# Fitting a nanobody to an Fe-S cluster protector protein

A tyrosine stands out on a helical face of the target, the Fe-S cluster protector protein from a Chloroflexota bacterium. Around it lie a histidine, several hydrophobic side chains and a few charged ones. The binder is a nanobody, modelled against this face through its framework and its three loops, CDR1, CDR2 and CDR3.

Target sequence: MGGGVRSEGPAVSVCSPAASDMSSIVCVRCGRIAEPMSEPPTGGPLGRQVQASVCPDCWAEWREVSGRVIAHYGLNMGNPDHRHQLRELMKEFLNLASGHQDQAGQ

Starting binder sequence: QVQLQESGGGLVQAGGSLRLSCAASGSISSYNLVGWYRQAPGKQRELVAAIGGGGVTIYANSVKGRFTISRDNAANTVYLQMNSLKPEDTAVYYCNVFDPFKSSSDNSYWGQGTQVTVSS

Backbone model:
Amino acid sequence: MGGGVRSEGPAVSVCSPAASDMSSIVCVRCGRIAEPMSEPPTGGPLGRQVQASVCPDCWAEWREVSGRVIAHYGLNMGNPDHRHQLRELMKEFLNLASGHQDQAGQ
Amino acid sequence: QVQLQESGGGLVQAGGSLRLSCAASGSISSYNLVGWYRQAPGKQRELVAAIGGGGVTIYANSVKGRFTISRDNAANTVYLQMNSLKPEDTAVYYCNVFDPFKSSSDNSYWGQGTQVTVSS
């Protein structure tokens, strides 16, 4: 149970902090319980959606994956079409399609 | 190891059409990106088109509106429909499977290529 005495008032506490925090999310990509990112990781409504739905580890993996996609195909992030295509790949990778919004068309 | 076999190349007159196929020996999962590159004599290999497992497509500007990439996951095959062909499209066309989940430089696989020749 814990060493030492805890006397922060009545024992209505979150007993063991082990399982989860009240602010936890269930990541839509990996299914694990995690703390959400402290800030939206990208701009706009999509960034808020990612913050609310995707754990930091899956976001970090997307950053790695997206870097490889950009390099492999020579994408130019100043090009709006390339940004759109990468955003759609992001939604597919992070499992943000369908129940949240699906622009891929099929 | 995924092995890729291109087919459908050949000689065609300008304005004509060809359909390229790329059949994979292993499963091309929803995470792999599959595409076509081409290399003309004396030129660098260049992207033509790519398609993700969910259908997101990428096209080079030089082929937009003339070429269409599509993917049949059940047949484990990717197609490139090439319409309104021009002599500038003459090249060896290579199928490429790319796995962006792999961090190593060994994250893509190439076919042997199929020759497309467009005569004027």
């Amino acid at each position: 149970m814990g060493g030492g005495v805890r006397s922060e008032g009545p024992a209505v506490s979150v007993c063991s902090p082990a399982a989860s925090d009240m602010s936890s999310i269930v990541c839509v990509r990996c299914g694990r319980i995690a703390e959400p990112m402290s800030e939206p990781p990208t701009g706009g409504p999509l960034g808020r959606q990612v913050q609310a739905s995707v754990c930091p580890d899956c976001w970090a993996e997307w950053r790695e994956v997206s870097g490889r996609v950009i390099a492999h195909y020579g994408l130019n992030m100043g090009n709006p079409d390339h940004r759109h295509q990468l955003r759609e790949l992001m939604k597919e990778f992070l499992n943000l399609a369908s129940g949240h919004q699906d622009q891929a068309g099929q | 190891q995924v092995q890729l076999q291109e087919s459908g190349g050949g000689l065609v007159q300008a304005g004509g059409s060809l359909r390229l196929s790329c059949a994979a020996s292993g499963s091309i999962s929803s995470y792999n990106l599959v595409g076509w590159y081409r290399q003309a004599p004396g030129k660098q290999r260049e992207l033509v088109a790519a398609i993700g497992g969910g259908g997101v497509t990428i096209y080079a500007n030089s082929v937009k509106g003339r070429f269409t990439i599509s993917r049949d996951n059940a047949a484990n095959t990717v197609y490139l429909q090439m319409n309104s062909l021009k002599p500038e499209d003459t090249a060896v066309y290579y199928c490429n499977v790319f796995d962006p989940f792999k961090s190593s430089s060994d994250n893509s696989y190439w076919g042997q290529g199929t020759q497309v020749t467009v005569s004027s």

All structures here are predictions, and each effect on binding is computed from them rather than measured. Numbering runs sequentially along each chain, not by an antibody scheme. Each trial edits the template, meaning the best binder so far, and is compared with it.

## Trial 1: P100F

In the binder's CDR3, P100 rests against target V65 and V69, and its backbone hydrogen-bonds to target R68. What does P100F do?

Computed binding drops sharply, and the edit is discarded. The binder can no longer be placed with confidence, so its new contacts are uncertain. Proline restricts the backbone and may hold this loop in a shape that suits the helix.

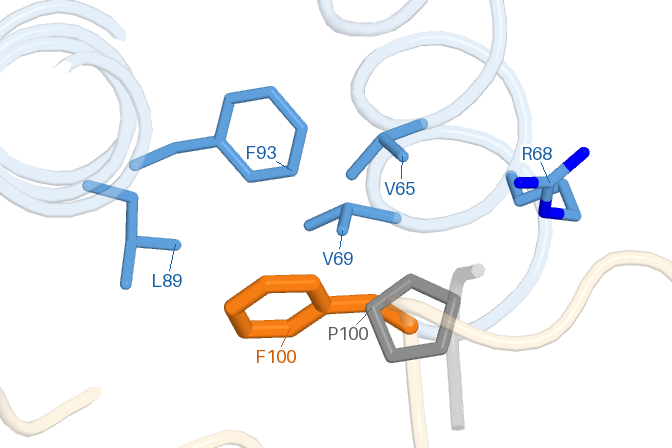
P100F, with the old side chain in gray, the new one in orange, and target V65, R68, V69, L89 and F93 in blue. The close-ups each come from a single predicted structure, whose polar contacts are dashed; the discussion ignores those that don't recur across predictions.

## Trial 2: N107E

Further along CDR3, N107 only grazes target R68. How does N107E, which adds a negative charge, fare?

It is predicted to impair binding, so the template stays. No reliable pose emerges. Glutamate can pair with arginine in principle, but there are no dependable contacts here to explain the result.

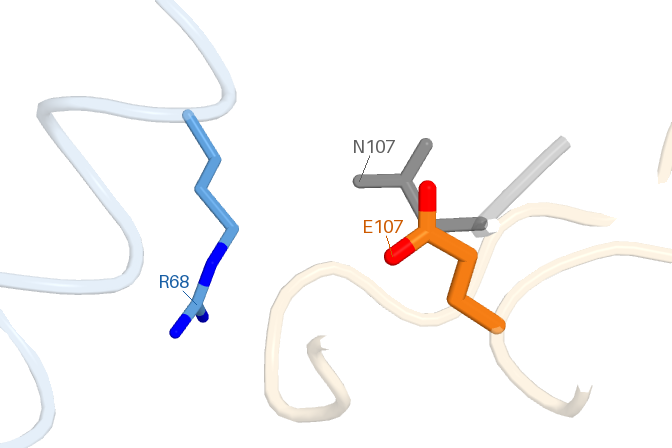
N107E, shown with target R68.

## Trial 3: P100T

What if binder P100, with its packing on target V65 and V69 and its backbone bond to R68, takes a small polar side chain through P100T?

Predicted binding is greatly diminished, and proline is retained. The pose is again uncertain. Since both a large and a small replacement suffer, losing the proline ring is a likelier cause than bulk alone.

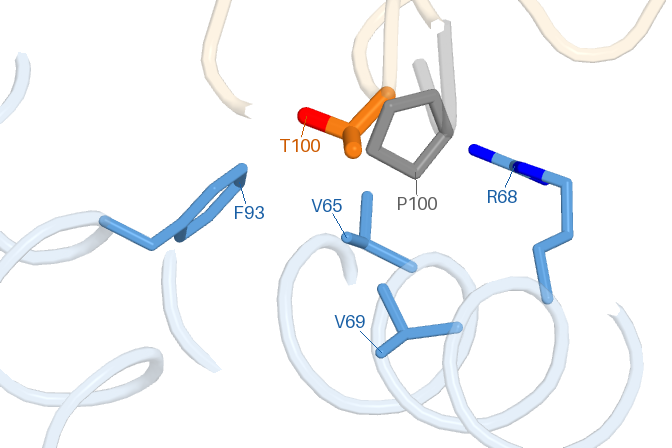
P100T, shown with target V65, R68, V69 and F93.

## Trial 4: F101T

The neighboring CDR3 residue, F101, lies against target V65 and F93. What follows when F101T removes its aromatic ring?

Computed binding rises substantially, and F101T enters the template. T101 still touches target V65, while binder Y31 in CDR1 now meets target F93. The smaller side chain may leave room for CDR1 to settle onto this hydrophobic patch.

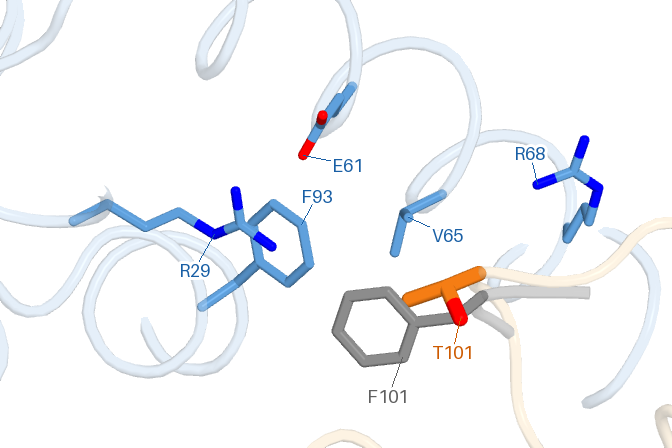
F101T among target R29, E61, V65, R68 and F93.

## Trial 5: V56D and F98Y

V56 in CDR2 contacts target E88 and L89, and F98 in CDR3 lies across target R68, V69, H72 and Y73. What do V56D and F98Y do together?

The pair is predicted to impair binding severely and is dropped. The model finds no trustworthy placement. Aspartate could be repelled by target E88, and tyrosine's hydroxyl could be costly to bury, but the two effects cannot be separated.

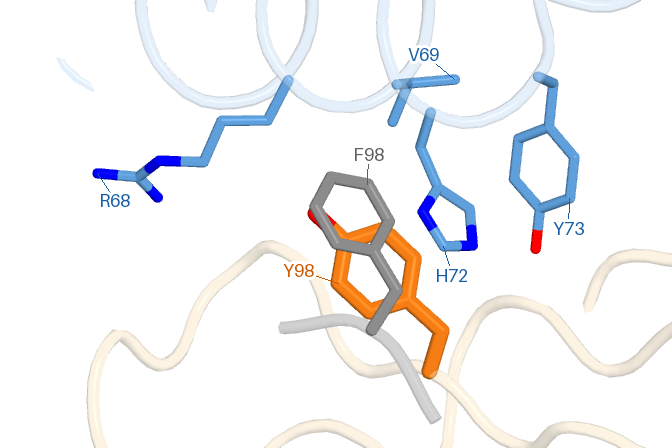
F98Y, shown with target R68, V69, H72 and Y73.

## Trial 6: G54E and G55D

G54 and G55 in CDR2 both hydrogen-bond through their backbones to target E92. How does the interface respond to G54E with G55D?

Computed binding falls steeply, so both glycines stay. E54 keeps its backbone bond and presses against target E92, bringing like charges together. D55 has no stable partner, and binder T101 loses target V65. Charge repulsion is a plausible cause, though lost glycine flexibility may contribute.

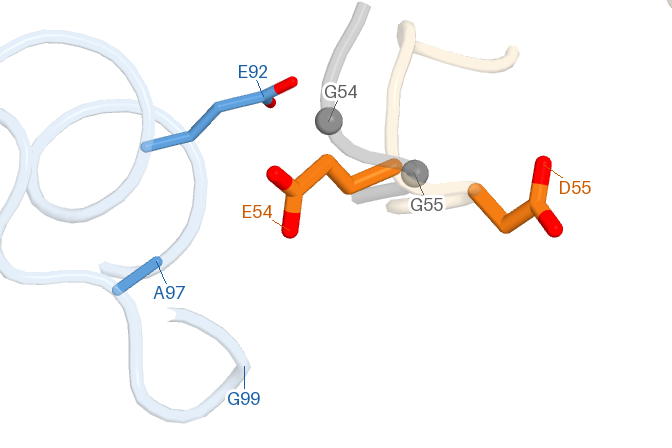
G54E and G55D, shown with target E92, A97 and G99.

## Trial 7: N96L

At the base of CDR3, N96 hydrogen-bonds to target H72. What is the effect of N96L, similar in size but nonpolar?

A large loss of binding is predicted, and the edit is set aside. Leucine touches target H72, but its side chain cannot form a hydrogen bond. This suggests that the histidine favors a well-placed polar partner.

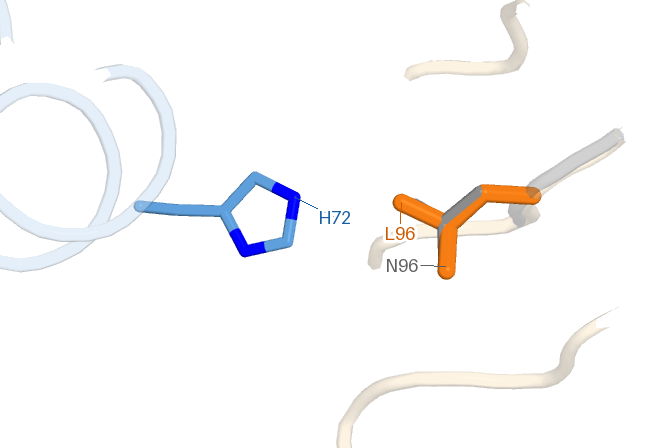
N96L beside target H72, with the old binder laid onto the new pose.

## Trial 8: K102R

In the template, K102 of CDR3 makes only glancing contact with target R68. Does K102R, which keeps the positive charge, make a difference?

Computed binding is essentially unchanged, and lysine stays. R102 hydrogen-bonds to target R68 through its backbone, so the side chain itself probably adds little.

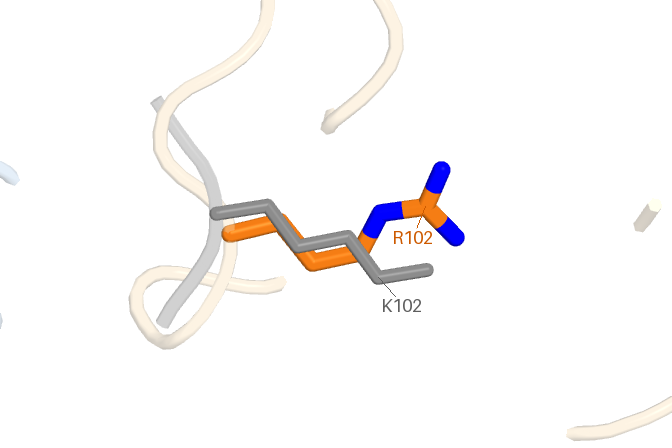
K102R, with no target residue close enough to be drawn.

## Trial 9: L33I and A50D

L33 in CDR1 sits against target Y73 and L89, and A50 in CDR2 also touches Y73. What comes of combining L33I with A50D?

Together they are predicted to diminish binding greatly, and neither is kept. Both new residues touch target Y73, but I33 misses L89. Binder Y37 loses its contact with target Y73 and its bond to the H72 backbone, while binder T101 replaces Y31 on target F93. Burying a charge beside the tyrosine may unsettle the interface, although this trial isolates neither edit.

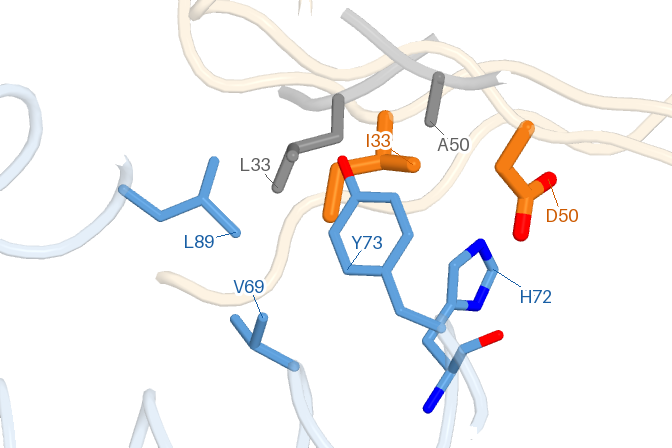
L33I and A50D among target V69, H72, Y73 and L89.

## Trial 10: L33A

Binder L33 spans target Y73 and L89. What happens when L33A trims it to a methyl group?

Computed binding goes far down, and the template keeps leucine. The predicted pose is too uncertain to read. Alanine probably leaves a gap where a larger hydrophobic side chain linked the two target residues.

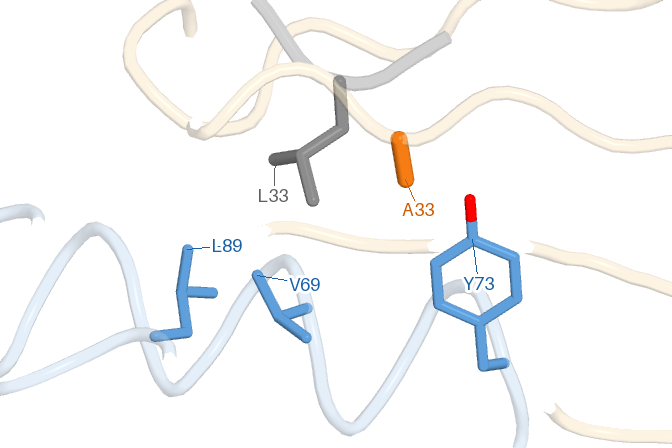
L33A, shown with target V69, Y73 and L89.

## Trial 11: G52S

G52 in CDR2 scarcely reaches target E92. How does G52S, which adds a small side chain, turn out?

It is predicted to improve binding and joins F101T in the template. S52 hydrogen-bonds to target E92, and the backbone of binder G53 now does so too. An uncharged hydroxyl suits a carboxylate and may help arrange the loop around it.

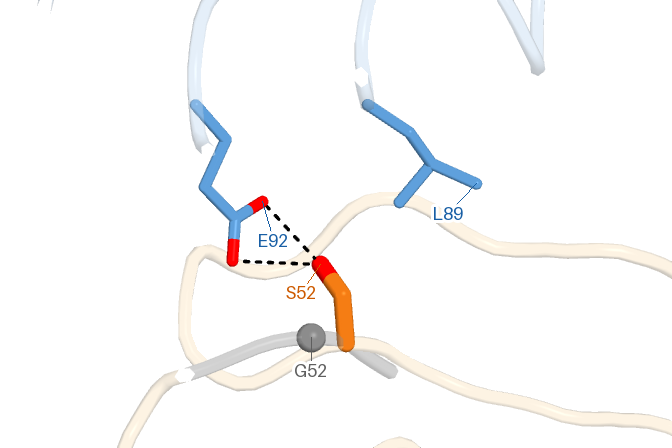
G52S beside target L89 and E92.

## Trial 12: L33I

Binder L33 still contacts target Y73 and L89. What does L33I do by itself?

Predicted binding holds about level, so the template is unchanged. Isoleucine keeps both contacts, though binder G53 loses its bond to target E92. Hydrophobic bulk seems to matter more than branching here. The result also points toward A50D as the main liability in trial 9, although that template lacked G52S.

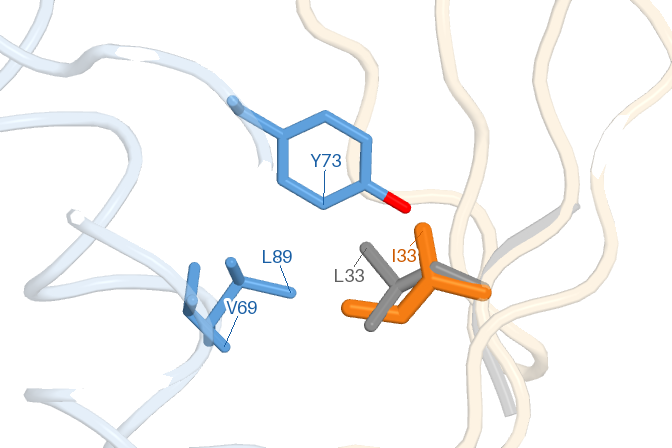
L33I, shown with target V69, Y73 and L89.

## Trial 13: A50M

The methyl group of binder A50 meets target Y73. What happens with the longer, flexible side chain of A50M?

There is no appreciable change in computed binding, and alanine stays. M50 still touches target Y73, binder I58 trades target Y73 for L75, and binder L33 loses target L89. Methionine appears to be accommodated by a reshuffling that brings no net benefit.

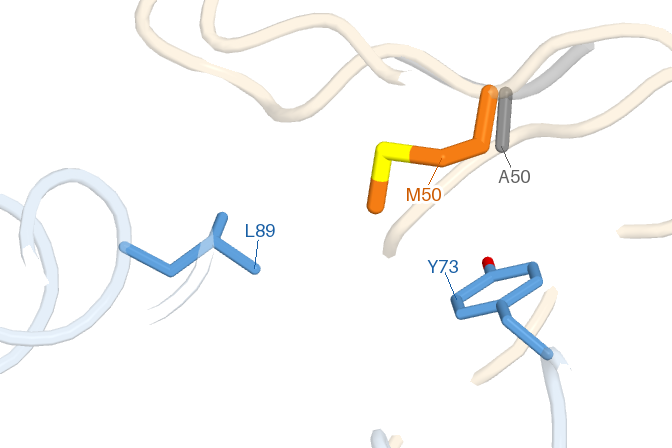
A50M beside target Y73 and L89.

## Trial 14: Y31L

Y31 in CDR1 now hydrogen-bonds to target R29 and leans on target F93. How does Y31L compare?

Computed binding is much the same, and the edit is not adopted. L31 keeps the F93 contact without the hydrogen bond, and binder T101 slips off target V65. Hydrophobic contact may therefore matter more at this position than the bond to R29.

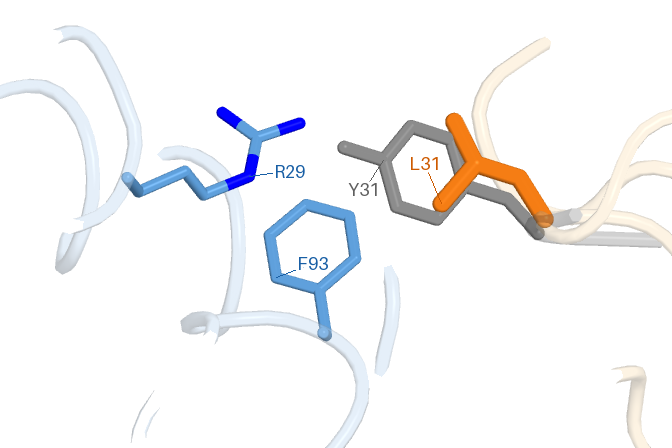
Y31L, shown with target R29 and F93.

## Trial 15: Y31F and G54R

Binder Y31 contacts target R29 and F93, while the backbone of binder G54 bonds to target E92. What results from Y31F with G54R?

The pair is predicted to boost binding, and both edits enter the template. F31 gives up R29 and nestles among target V65, L89, E92 and F93. R54 keeps the backbone bond, lies along E92 and hydrogen-bonds to the backbone of target L96. Binder T57 also gains a backbone bond to target Q85, and binder I58 reaches target L75.

Without its hydroxyl, the ring may sit deeper in the hydrophobic patch, while arginine complements an acidic neighbor. Either edit or both could account for the gain.

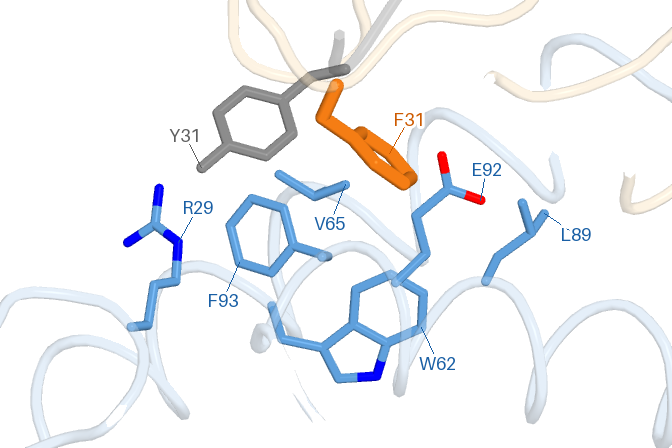
Y31F among target R29, W62, V65, L89, E92 and F93.

## Trial 16: A50W and N96Y

Binder A50 touches target Y73, and binder N96 hydrogen-bonds to target H72. What if A50W and N96Y make both aromatic?

Computed binding goes down, and the pair is rejected. W50 contacts target Y73 and L89, Y96 packs against and hydrogen-bonds to H72, and binder L33 gains target V69. However, binder Y37 loses its bond to the H72 backbone, and binder I58 loses target Y73 and L75. One or both rings may be displacing useful neighbors.

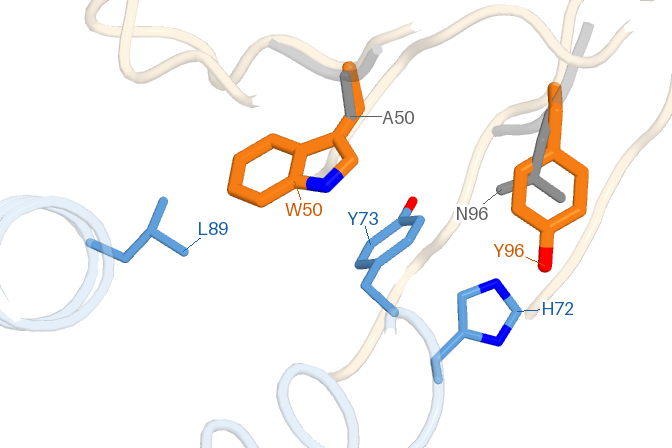
N96Y and A50W, shown with target H72, Y73 and L89.

## Trial 17: L33A and P100F

Binder L33 rests on target Y73 and L89, while binder P100 meets target V65 and V69 and bonds to R68. How do L33A and P100F behave together in the present template?

They are predicted to impair binding heavily, and the template stands. A33 hardly reaches Y73, and F100 contacts target V65, V69 and F93 without the backbone bond to R68. Binder F31 loses target L89, and binder Y37 loses target Y73 and the H72 backbone. Each edit was costly alone, so both probably contribute.

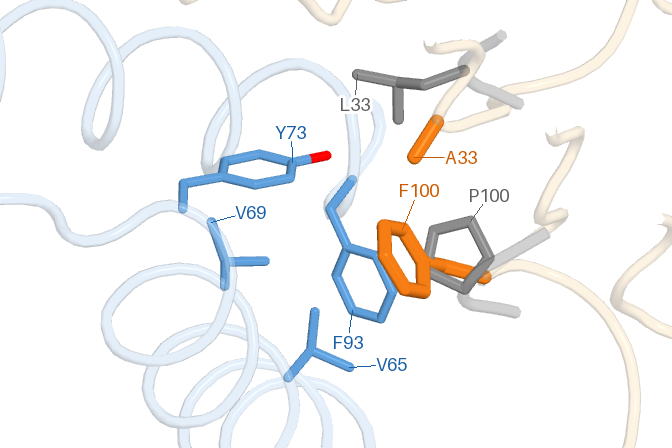
P100F and L33A with target V65, V69, Y73 and F93, the old binder laid onto the new pose.

## Trial 18: N96H and P100D

Within CDR3, N96 bonds to target H72, and P100 contacts target V65, V69 and R68. What is the effect of N96H with P100D?

Predicted binding is diminished, so neither edit is carried forward. H96 touches H72 without a hydrogen bond. D100 meets target V65 and F93 but loses V69 and the R68 bond. Binder F31 gains target V69, while binder Y37 loses target Y73. The missing hydrogen bonds may explain the decline, with each edit's share unknown.

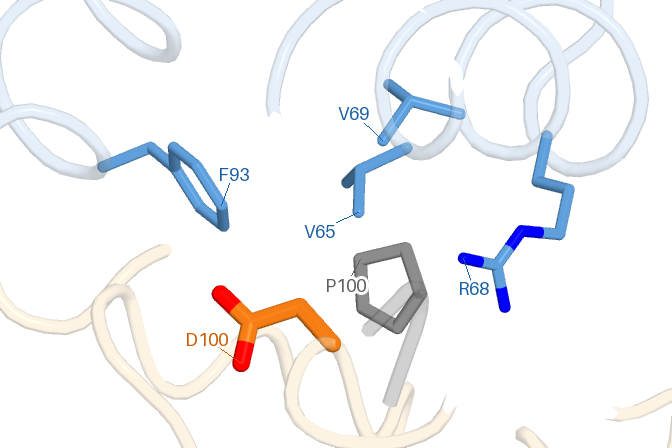
P100D, shown with target V65, R68, V69 and F93.

## Trial 19: F31Y and L33A

In CDR1, F31 sits among target V65, L89, E92 and F93, and L33 touches target Y73 and L89. What happens when F31Y accompanies L33A?

Computed binding falls a long way, and the template is retained. Y31 merely brushes E92, A33 only skims Y73, and binder Y37 loses its contact with that tyrosine. CDR1 seems to lose its hydrophobic footing. Because L33A was already very costly alone, the effect of restoring the hydroxyl remains unclear.

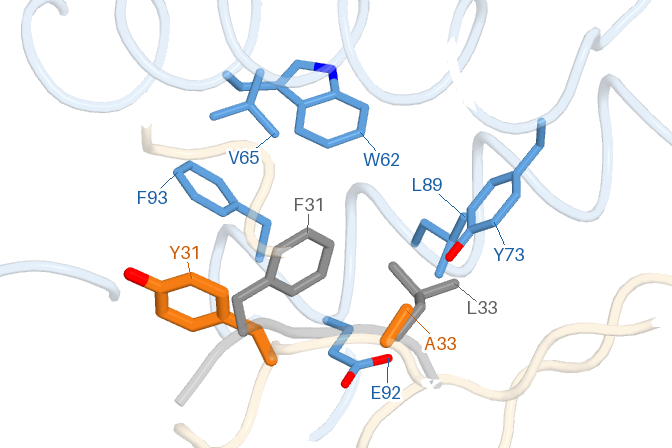
F31Y and L33A among target W62, V65, Y73, L89, E92 and F93.

## The best design

The best design comes from trial 15 and carries Y31F, G52S, G54R and F101T. Its computed binding is far better than that of the starting binder, and its interface is predicted with confidence.

Final binder sequence: QVQLQESGGGLVQAGGSLRLSCAASGSISSFNLVGWYRQAPGKQRELVAAISGRGVTIYANSVKGRFTISRDNAANTVYLQMNSLKPEDTAVYYCNVFDPTKSSSDNSYWGQGTQVTVSS

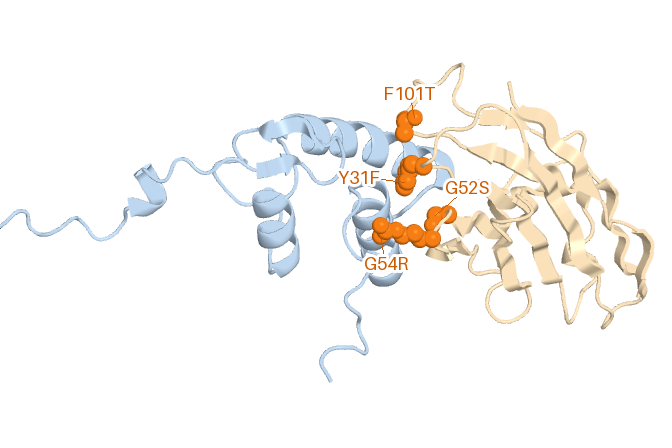
The whole final complex, with the target in pale blue, the binder in pale orange and the side chains that differ from the start as orange spheres.

## What this target wants from a binder

The predictions favor a snug, largely hydrophobic surround for target Y73, supplied by binder L33, Y37, L47, A50, I58 and F98. Position 33 needs the bulk of leucine or isoleucine, and position 50 accepts alanine or methionine. Target H72 takes hydrogen bonds from binder Y37 and N96, and no design that replaces the asparagine does as well.

Across target V65, V69, L89 and F93, the favored binder has proline at 100, the smaller threonine in place of phenylalanine at 101, and a hydrophobic residue at 31, phenylalanine in the best design. Around target E92, the predictions favor hydrogen-bond donors: binder S52 and the backbone of positions 53 and 54. Arginine at 54 fits this pattern, though it is tested only alongside Y31F.

The predictions argue against shrinking binder L33, replacing P100, making position 96 nonpolar, or placing large rings at both 50 and 96. Added acidic residues also call for caution: every design that gains one has lower computed binding, although only N107E is tested alone.